User: The target is a DUF4288 domain-containing protein from Blastopirellula, and the site mixes greasy side chains with acidic ones. How can a nanobody cover the first kind without stranding the second away from water?

Target sequence: MSDPSTYFLMVELKPTADSAFNPEEVSGIFTHCFAPTGDFYEAVKMCEAAVAEQKLELVNIEWCILFDTFDWTPEDQAVHSKLRQKSIRTGEVCFGDMITWGDEDEEE

Starting nanobody: EVQLVESGGGLVQPGRSLTLSCAASGFTVEDYMMGWYRQAPGKQRELVAAIFYRGKSYADSVKGRFTISRDNAKNSIYLQMNSLRPEDTALYYCAREGKFGPDEFYVWGQGTQVTVSS

This is the structural model for those sequences.
């Protein structure tokens, strides 16, 4: 029995004043996420909704690919296994570790 | 040829510090998400720290003790490990996360052993 289809995304986010992040300290975020669907447009819409629920802004989608179409090695697949399985189990978009930076890093 | 070479591991006493280095060739580290992973005997490989663009991320177990950094001139990333504990004992890998397309998704180094013991 095969696993359900999921989309695998890398996204750039920005906090709002209402988010868990202090926008004076965090200016931007990169993170992975999984969307538990086999439909591309549904995955994007689910991601947008989940980002908004977290009081974050979706700045960019760096990639959005159907996870199962890529020929993963067992080691590479294991890296994302917990996050992907959580998304499948809950039926929700699940976000990974957040790579953050502050305002000082944005100025050149 | 794409290659990652880790160094700086060793045997140290609890509470001491080590700096791991990862020298990259065949690509520019600034262009990719780079990370340090570790694998202890009998455990799965886990992310320790990641760096991409201006941002950094750390596993909860190392926050406040470990620092990832990047030196673009030397095409290298580093992991400063302070206040080392026995549970930090593992084989540490440098990794480049790929972009989808003809490239491999992950490129791994061979690893450098860190052993924290009395």
């Amino acid at each position: 029995m095969s696993d359900p289809s999921t989309y695998f995304l890398m996204v750039e986010l920005k906090p709002t004043a209402d988010s868990a992040f202090n926008p004076e300290e965090v200016s931007g975020i990169f993170t992975h996420c999984f969307a538990p669907t086999g439909d591309f447009y549904e995955a994007v819409k689910m991601c947008e909704a989940a980002v908004a629920e977290q009081k974050l802004e979706l700045v960019n989608i760096e990639w959005c690919i159907l996870f199962d179409t890529f020929d993963w090695t067992p080691e590479d697949q294991a890296v994302h296994s917990k996050l992907r399985q959580k998304s499948i189990r809950t039926g929700e978009v699940c976000f990974g570790d957040m790579i953050t930076w502050g305002d000082e890093d944005e100025e050149e | 040829e794409v290659q990652l070479v880790e160094s700086g591991g060793g045997l140290v006493q609890p509470g001491r510090s080590l700096t791991l280095s990862c020298a990259a060739s065949g690509f520019t580290v600034e262009d990719y998400m780079m990370g340090w992973y570790r694998q202890a005997p009998g455990k799965q490989r886990e992310l320790v720290a990641a760096i991409f663009y201006r941002g950094k991320s750390y596993a909860d177990s190392v926050k406040g003790r470990f620092t990832i950094s990047r030196d673009n001139a030397k095409n290298s990333i580093y992991l400063q490990m302070n206040s080392l504990r026995p549970e930090d004992t593992a084989l540490y890998y440098c990794a480049r996360e790929g972009k989808f397309g003809p490239d491999e998704f992950y490129v791994w180094g061979q690893g450098t052993q860190v052993t924290v013991s009395s």

Model: In principle, it needs to fit hydrophobic groups together and supply partners for any polar groups it buries. Every structure and effect on binding here is computed, not measured. Numbering runs sequentially along each chain, without an antibody scheme. All swaps are in the binder, and each mutant is compared with the best design so far.

User: Claim: the mutant with F100->G and F105->L binds about as well as the start. True or false?

Model: True, as predicted, so the start stays. In CDR3, F100 rests on target W63 and I65, and F105 on target F8, W63, F70 and W72. Glycine only grazes the surface, and leucine keeps just F70. New packing may compensate: binder E97 and K99 reach target W63, and binder Y106 reaches target W72.

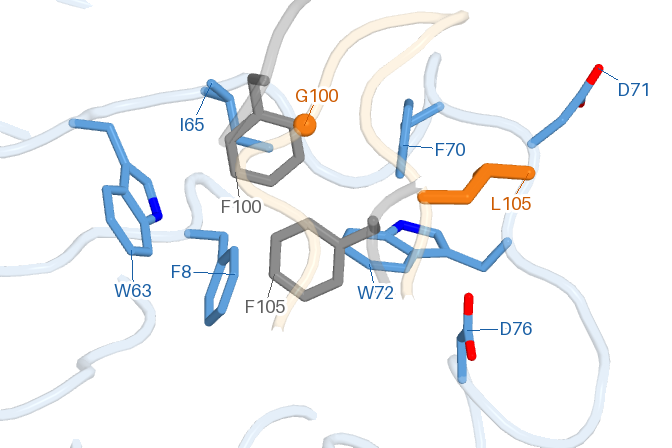
F100->G and F105->L near target F8, W63, I65 and F70, with old side chains gray, new ones orange and target residues blue. In every panel, a dashed line is a polar contact in that particular model; the description keeps to bonds found in a majority of the models.

User: True or false: K56->N with S57->W changes binding very little.

Model: False; predicted binding deteriorates sharply. In CDR2, K56 shares a backbone hydrogen bond with target T100, and S57 lies against target I99. The mutant has no reliable pose. Tryptophan may crowd this close approach, but either swap could be responsible.

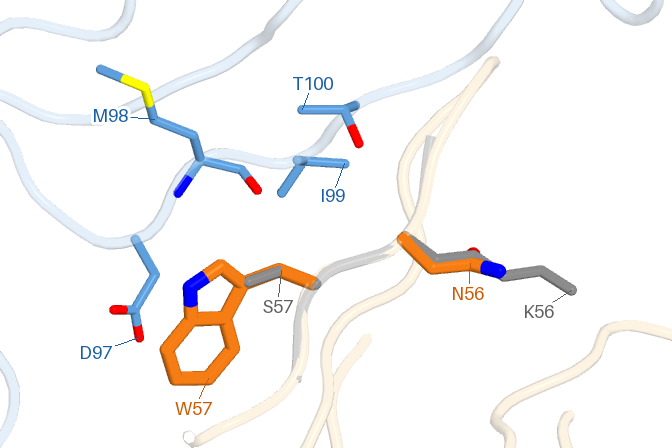
K56->N and S57->W, overlaid on the earlier pose beside target M98, I99 and T100.

User: Does G55->M with F105->T reduce binding?

Model: Yes, greatly, in the prediction, and no convincing complex emerges. G55 in CDR2 skims target I99, T100 and W101, where methionine may not fit. Threonine also removes the ring that binder F105 sets among the target's aromatics, so the cause is unresolved.

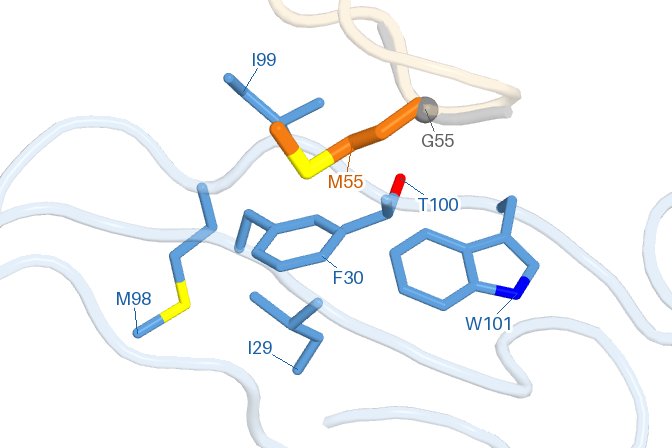
G55->M, overlaid on the earlier pose beside target I99, T100 and W101.

User: Is Y106->N harmful or helpful?

Model: Very harmful, apparently, with no dependable pose predicted. Y106 in CDR3 leans on target D76 and V79 and hydrogen-bonds to target H80. Asparagine can also hydrogen-bond, but probably lacks the reach and broad face needed against this helix.

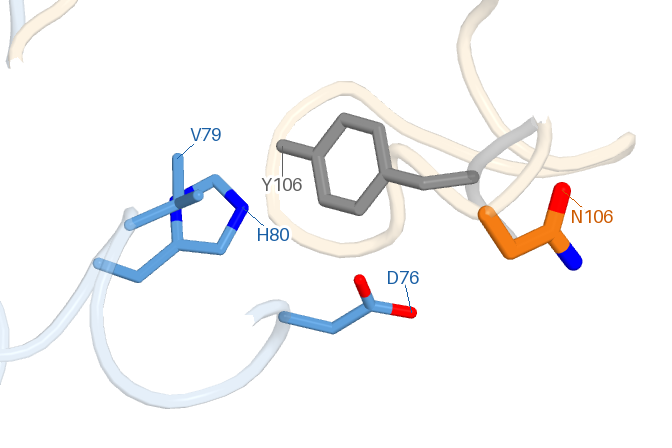
Y106->N, overlaid on the earlier pose beside target D76, V79 and H80.

User: G55->A with F105->I: keep or toss?

Model: Toss; computed binding worsens greatly, and the placement is uncertain. Isoleucine stays hydrophobic but may fit the target's aromatic patch poorly. Alternatively, even a methyl at binder position 55 may disturb CDR2, since glycine allows backbone angles that other residues resist.

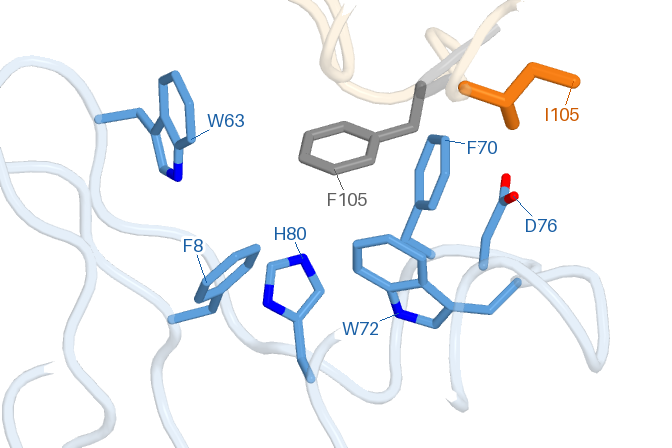
F105->I, overlaid on the earlier pose among target F8, W63, F70 and W72.

User: Rate G55->S with K56->I as a change to binding.

Model: Most likely very harmful; the prediction settles on no pose. Both swaps fall where the binder's backbone meets target T100. Every mutant replacing binder G55 has fared badly, though always with a second swap present.

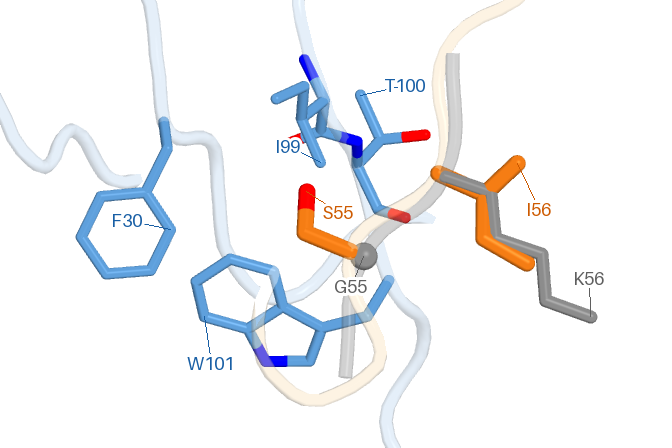
G55->S and K56->I, overlaid on the earlier pose beside target I99, T100 and W101.

User: Claim: the E97->Y mutant and the best design so far bind about equally. True or false?

Model: False; it is predicted to bind far worse, with no trustworthy pose. E97 in CDR3 touches target H32 and hydrogen-bonds to it. A carboxylate suits a histidine partner, and the bulky tyrosine probably cannot reproduce that geometry.

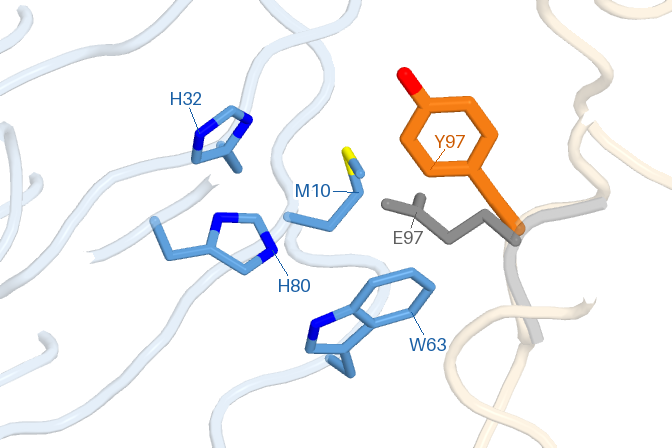
E97->Y near target M10, H32 and W63.

User: True or false: K56->S alone changes binding very little.

Model: False; modelled binding falls steeply, leaving no clear pose. Binder K56 bonds to target T100 through its backbone, which serine also has, so the contacts do not explain the loss.

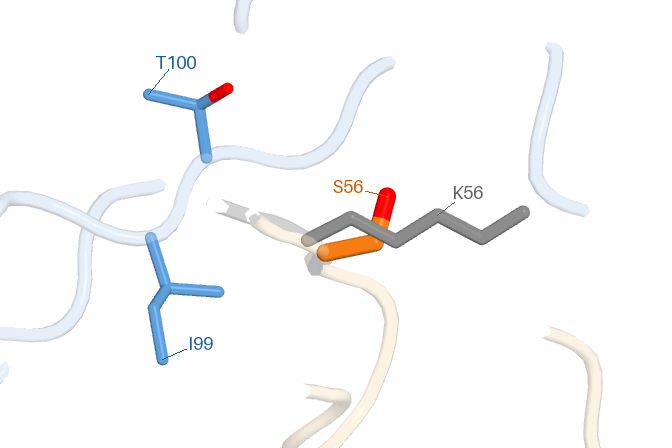
K56->S beside target I99 and T100.

User: Does M33->L with F100->R reduce binding?

Model: No, it increases predicted binding, and both swaps carry forward. In CDR1, leucine keeps methionine's contact with target I99 but loses target H32. In CDR3, arginine keeps target I65 but loses target W63. Binder R54 gains a salt bridge to target E106. Added positive charge may suit this acidic protein, though neither swap can be credited alone.

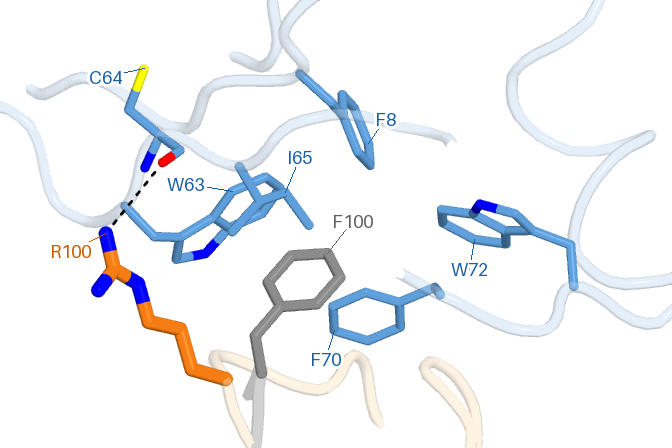
F100->R near target W63, I65 and F70.

User: Is G55->E with E104->D harmful or helpful?

Model: Strongly harmful, the prediction suggests, with no credible docking. Binder E104, in CDR3, has no steady target contact to lose. Suspicion therefore leans toward putting a charged side chain at G55, close to the target, although a shorter residue 104 could also affect its loop.

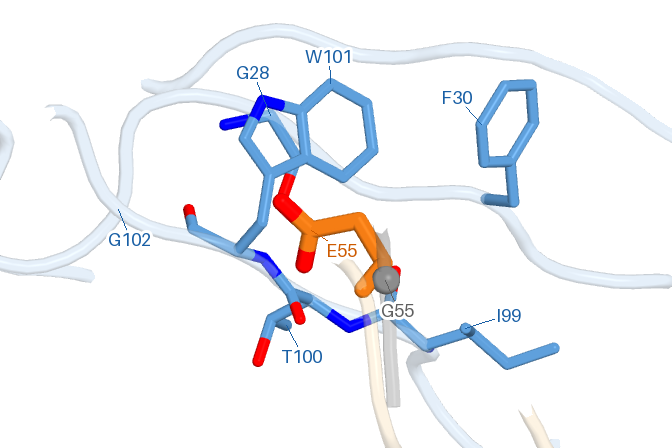
G55->E, overlaid on the earlier pose near target F30, I99 and W101.

User: S57->V: keep or toss?

Model: Either; predicted binding is about the same, so serine stays. Valine preserves the contact with target I99 and adds target M98. A small hydrophobic group seems to fit here without bringing an evident benefit.

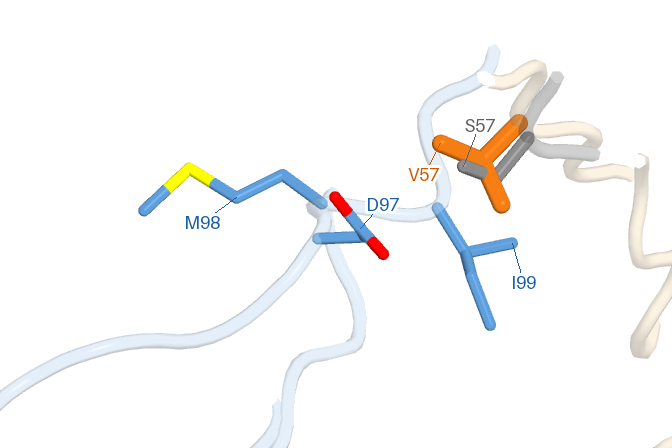
S57->V beside target D97, M98 and I99.

User: Rate P102->G as a change to binding.

Model: Most likely very beneficial; the predicted gain is large, and the swap carries forward. The CDR3 proline has no lasting contact, whereas glycine forms a backbone hydrogen bond with target T69. Binder D103 likewise pairs with the backbone of target D71, and binder K99 meets target W63. Removing proline's ring plausibly frees the loop to lie along the target. The gain comes despite binder E104 nearing the like-charged target D71, and binder W108 losing its packing against target V79.

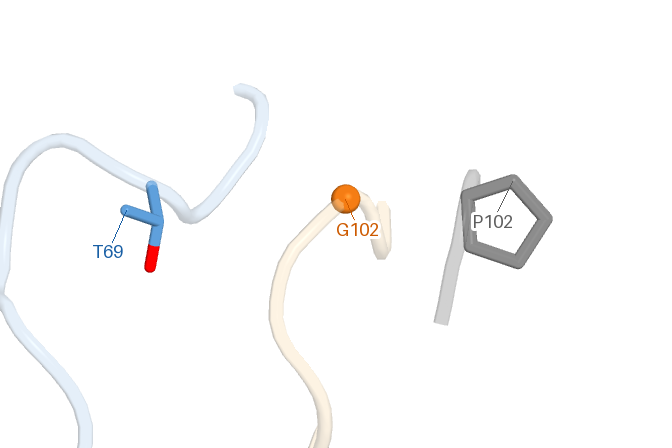
P102->G beside target T69.

User: Claim: the mutant with F52->Q and Y53->F binds about as well as the best design so far. True or false?

Model: False; computed binding is far worse, and the pose is unresolved. In CDR2, F52 covers target M10, F30 and E62, while Y53 also touches F30. Trading a ring for a polar amide seems costlier on this largely greasy patch than losing a hydroxyl, but the swaps are not separated.

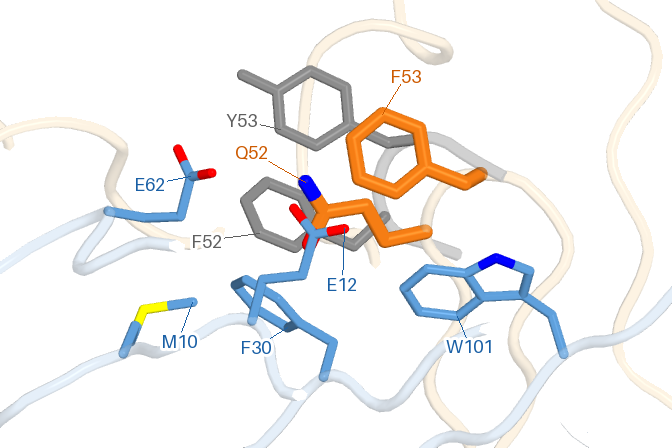
F52->Q and Y53->F near target M10, F30 and E62.

User: True or false: G98->E with G101->W changes binding very little.

Model: False; expected binding deteriorates badly, with no secure placement. Binder G98 brushes target W63 and F70, and binder G101 brushes target I65 and T69. These CDR3 glycines may provide clearance or bends that larger residues cannot.

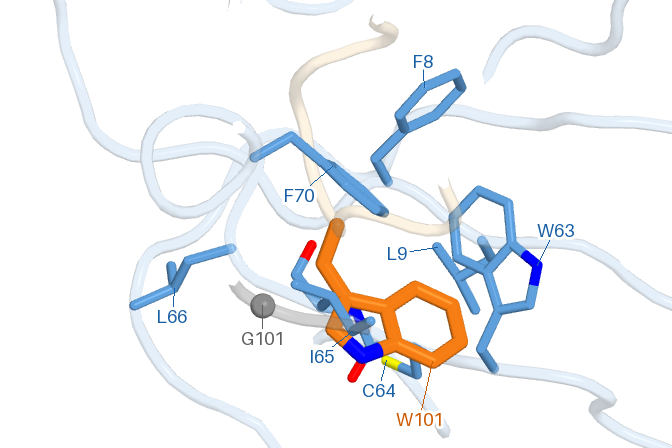
G101->W, overlaid on the earlier pose near target W63, I65 and F70.

User: Does R54->F with Y106->Q reduce binding?

Model: Yes, the predicted drop is large, and no firm pose remains. R54 in CDR2 lies against target W101, and phenylalanine removes its charge near the target's acidic tail. Glutamine removes the binder ring that meets target D76, V79 and H80. Given the result for Y106->N, that loss alone might suffice.

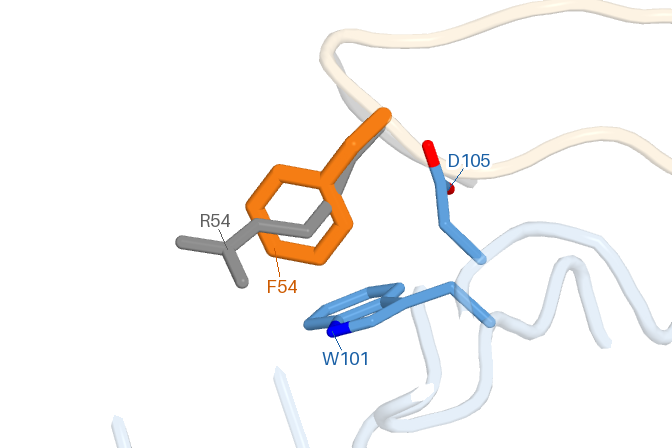
R54->F, overlaid on the earlier pose beside target W101 and D105.

User: Is K99->L harmful or helpful?

Model: Apparently very harmful, with no reliable complex modelled. K99 in CDR3 rests against target W63. Leucine is greasy enough for tryptophan, so lysine's reach, flexibility or charge may be what matters.

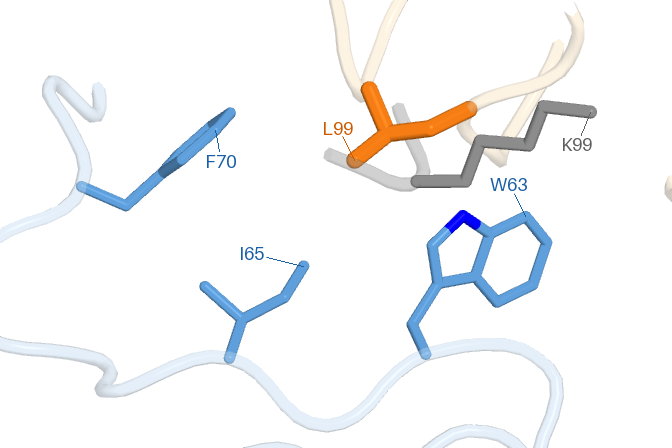
K99->L near target W63, I65 and F70.

User: E97->N: keep or toss?

Model: Toss; predicted binding is much worse, without a definite pose. Asparagine is shorter and neutral, and may miss the hydrogen bond to target H32. Since tyrosine also fares badly, this position seems to need glutamate's length, charge or both.

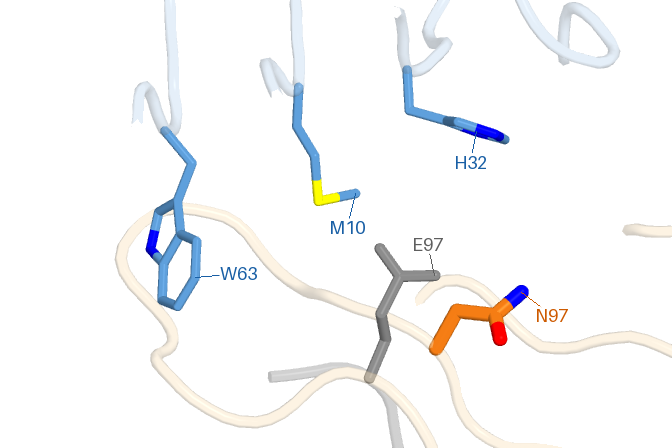
E97->N near target M10, H32 and W63.

User: Rate K56->I with E104->L as a change to binding.

Model: Beneficial, most likely; predicted binding improves, and both carry forward. Isoleucine retains the backbone bond to target T100. Binder E104 sits against the like-charged target D71, whereas leucine nestles among target F8, W63, I65 and F70, plausibly exchanging repulsion for hydrophobic burial.

The pose also shifts. Framework residues Y37 and R45 gain contact with target V79 and E75 respectively, and binder F52 with target I99. Binder K99 leaves target W63, and the CDR3 backbone bonds to target T69 and D71 disappear. Neither swap is isolated, but tolerance of I56 here casts more suspicion on G55->S in the earlier pair.

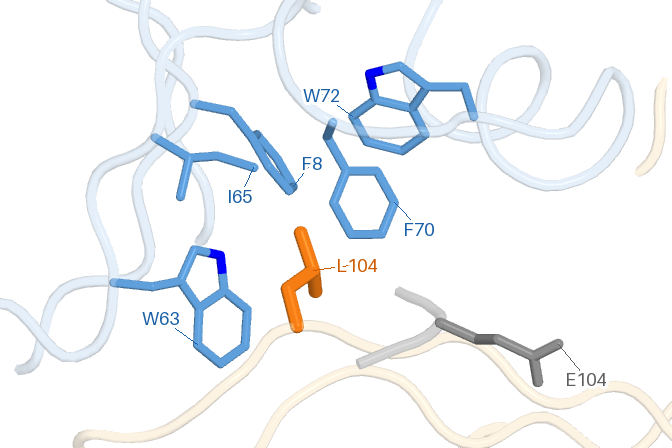
E104->L among target F8, W63, I65 and F70, with the old binder overlaid on the new pose.

User: Claim: the mutant with Y53->R and G102->N binds about as well as the best design so far. True or false?

Model: False; it is predicted to bind worse. Arginine keeps tyrosine's contact with target F30 and adds a salt bridge to target E62, but loses target W101. Binder residue 102 goes from grazing target E62 and W63 to grazing target F70. Binder Y106 gains packing against target V79 and H80, yet binder F52 loses target M10 and I99, and binder E97 loses target W63. The lost packing may outweigh the additions.

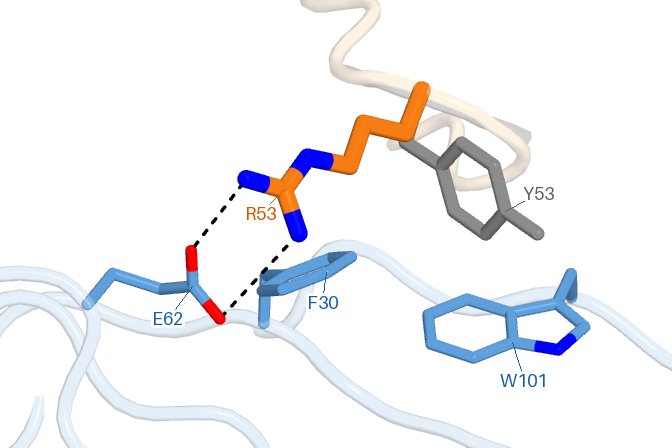
Y53->R near target F30, E62 and W101.

User: Which design comes out best overall?

Model: The one carrying M33->L, K56->I, F100->R, P102->G and E104->L. It has a confidently modelled interface and is predicted to bind far better than the start.

Final nanobody: EVQLVESGGGLVQPGRSLTLSCAASGFTVEDYLMGWYRQAPGKQRELVAAIFYRGISYADSVKGRFTISRDNAKNSIYLQMNSLRPEDTALYYCAREGKRGGDLFYVWGQGTQVTVSS

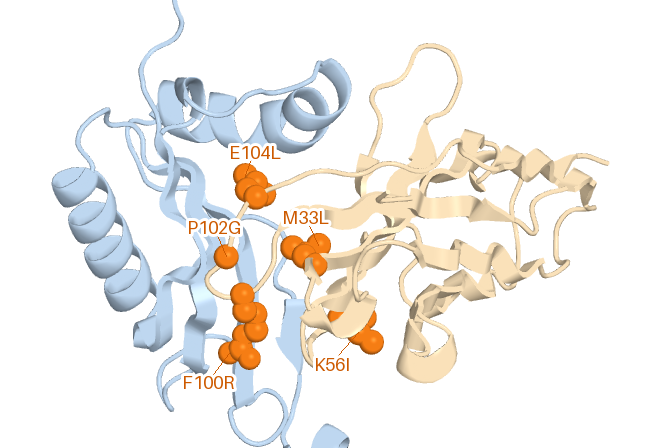
The whole final complex, with the target pale blue, the binder pale orange and side chains that differ from the start as orange spheres.

User: What does this target want from a binder?

Model: The predictions favor hydrophobic cover over two patches. Binder L33, F52, Y53 and R54 spread across target M10, F30, I99 and W101, while binder L104 meets target F8, W63, I65 and F70. Framework residues Y37, R45 and W108 support the helix around target V79.

They also favor well-matched polar partners: glutamate at binder 97 for target H32, and tyrosine at binder 106 for target H80. In the final pose, binder R100 forms salt bridges with target E12 and E62, and the backbone of binder I56 pairs with target T100. Small residues suit binder 57, and glycine is preferred at binder 102 and possibly at 55, 98 and 101, where the evidence comes only from paired swaps.

The predictions argue against shortening binder E97 or Y106, and against serine at 56, leucine at 99 or proline at 102. More tentatively, they disfavor placing an acid beside target D71 or giving up aromatic packing in CDR2, even in return for a salt bridge.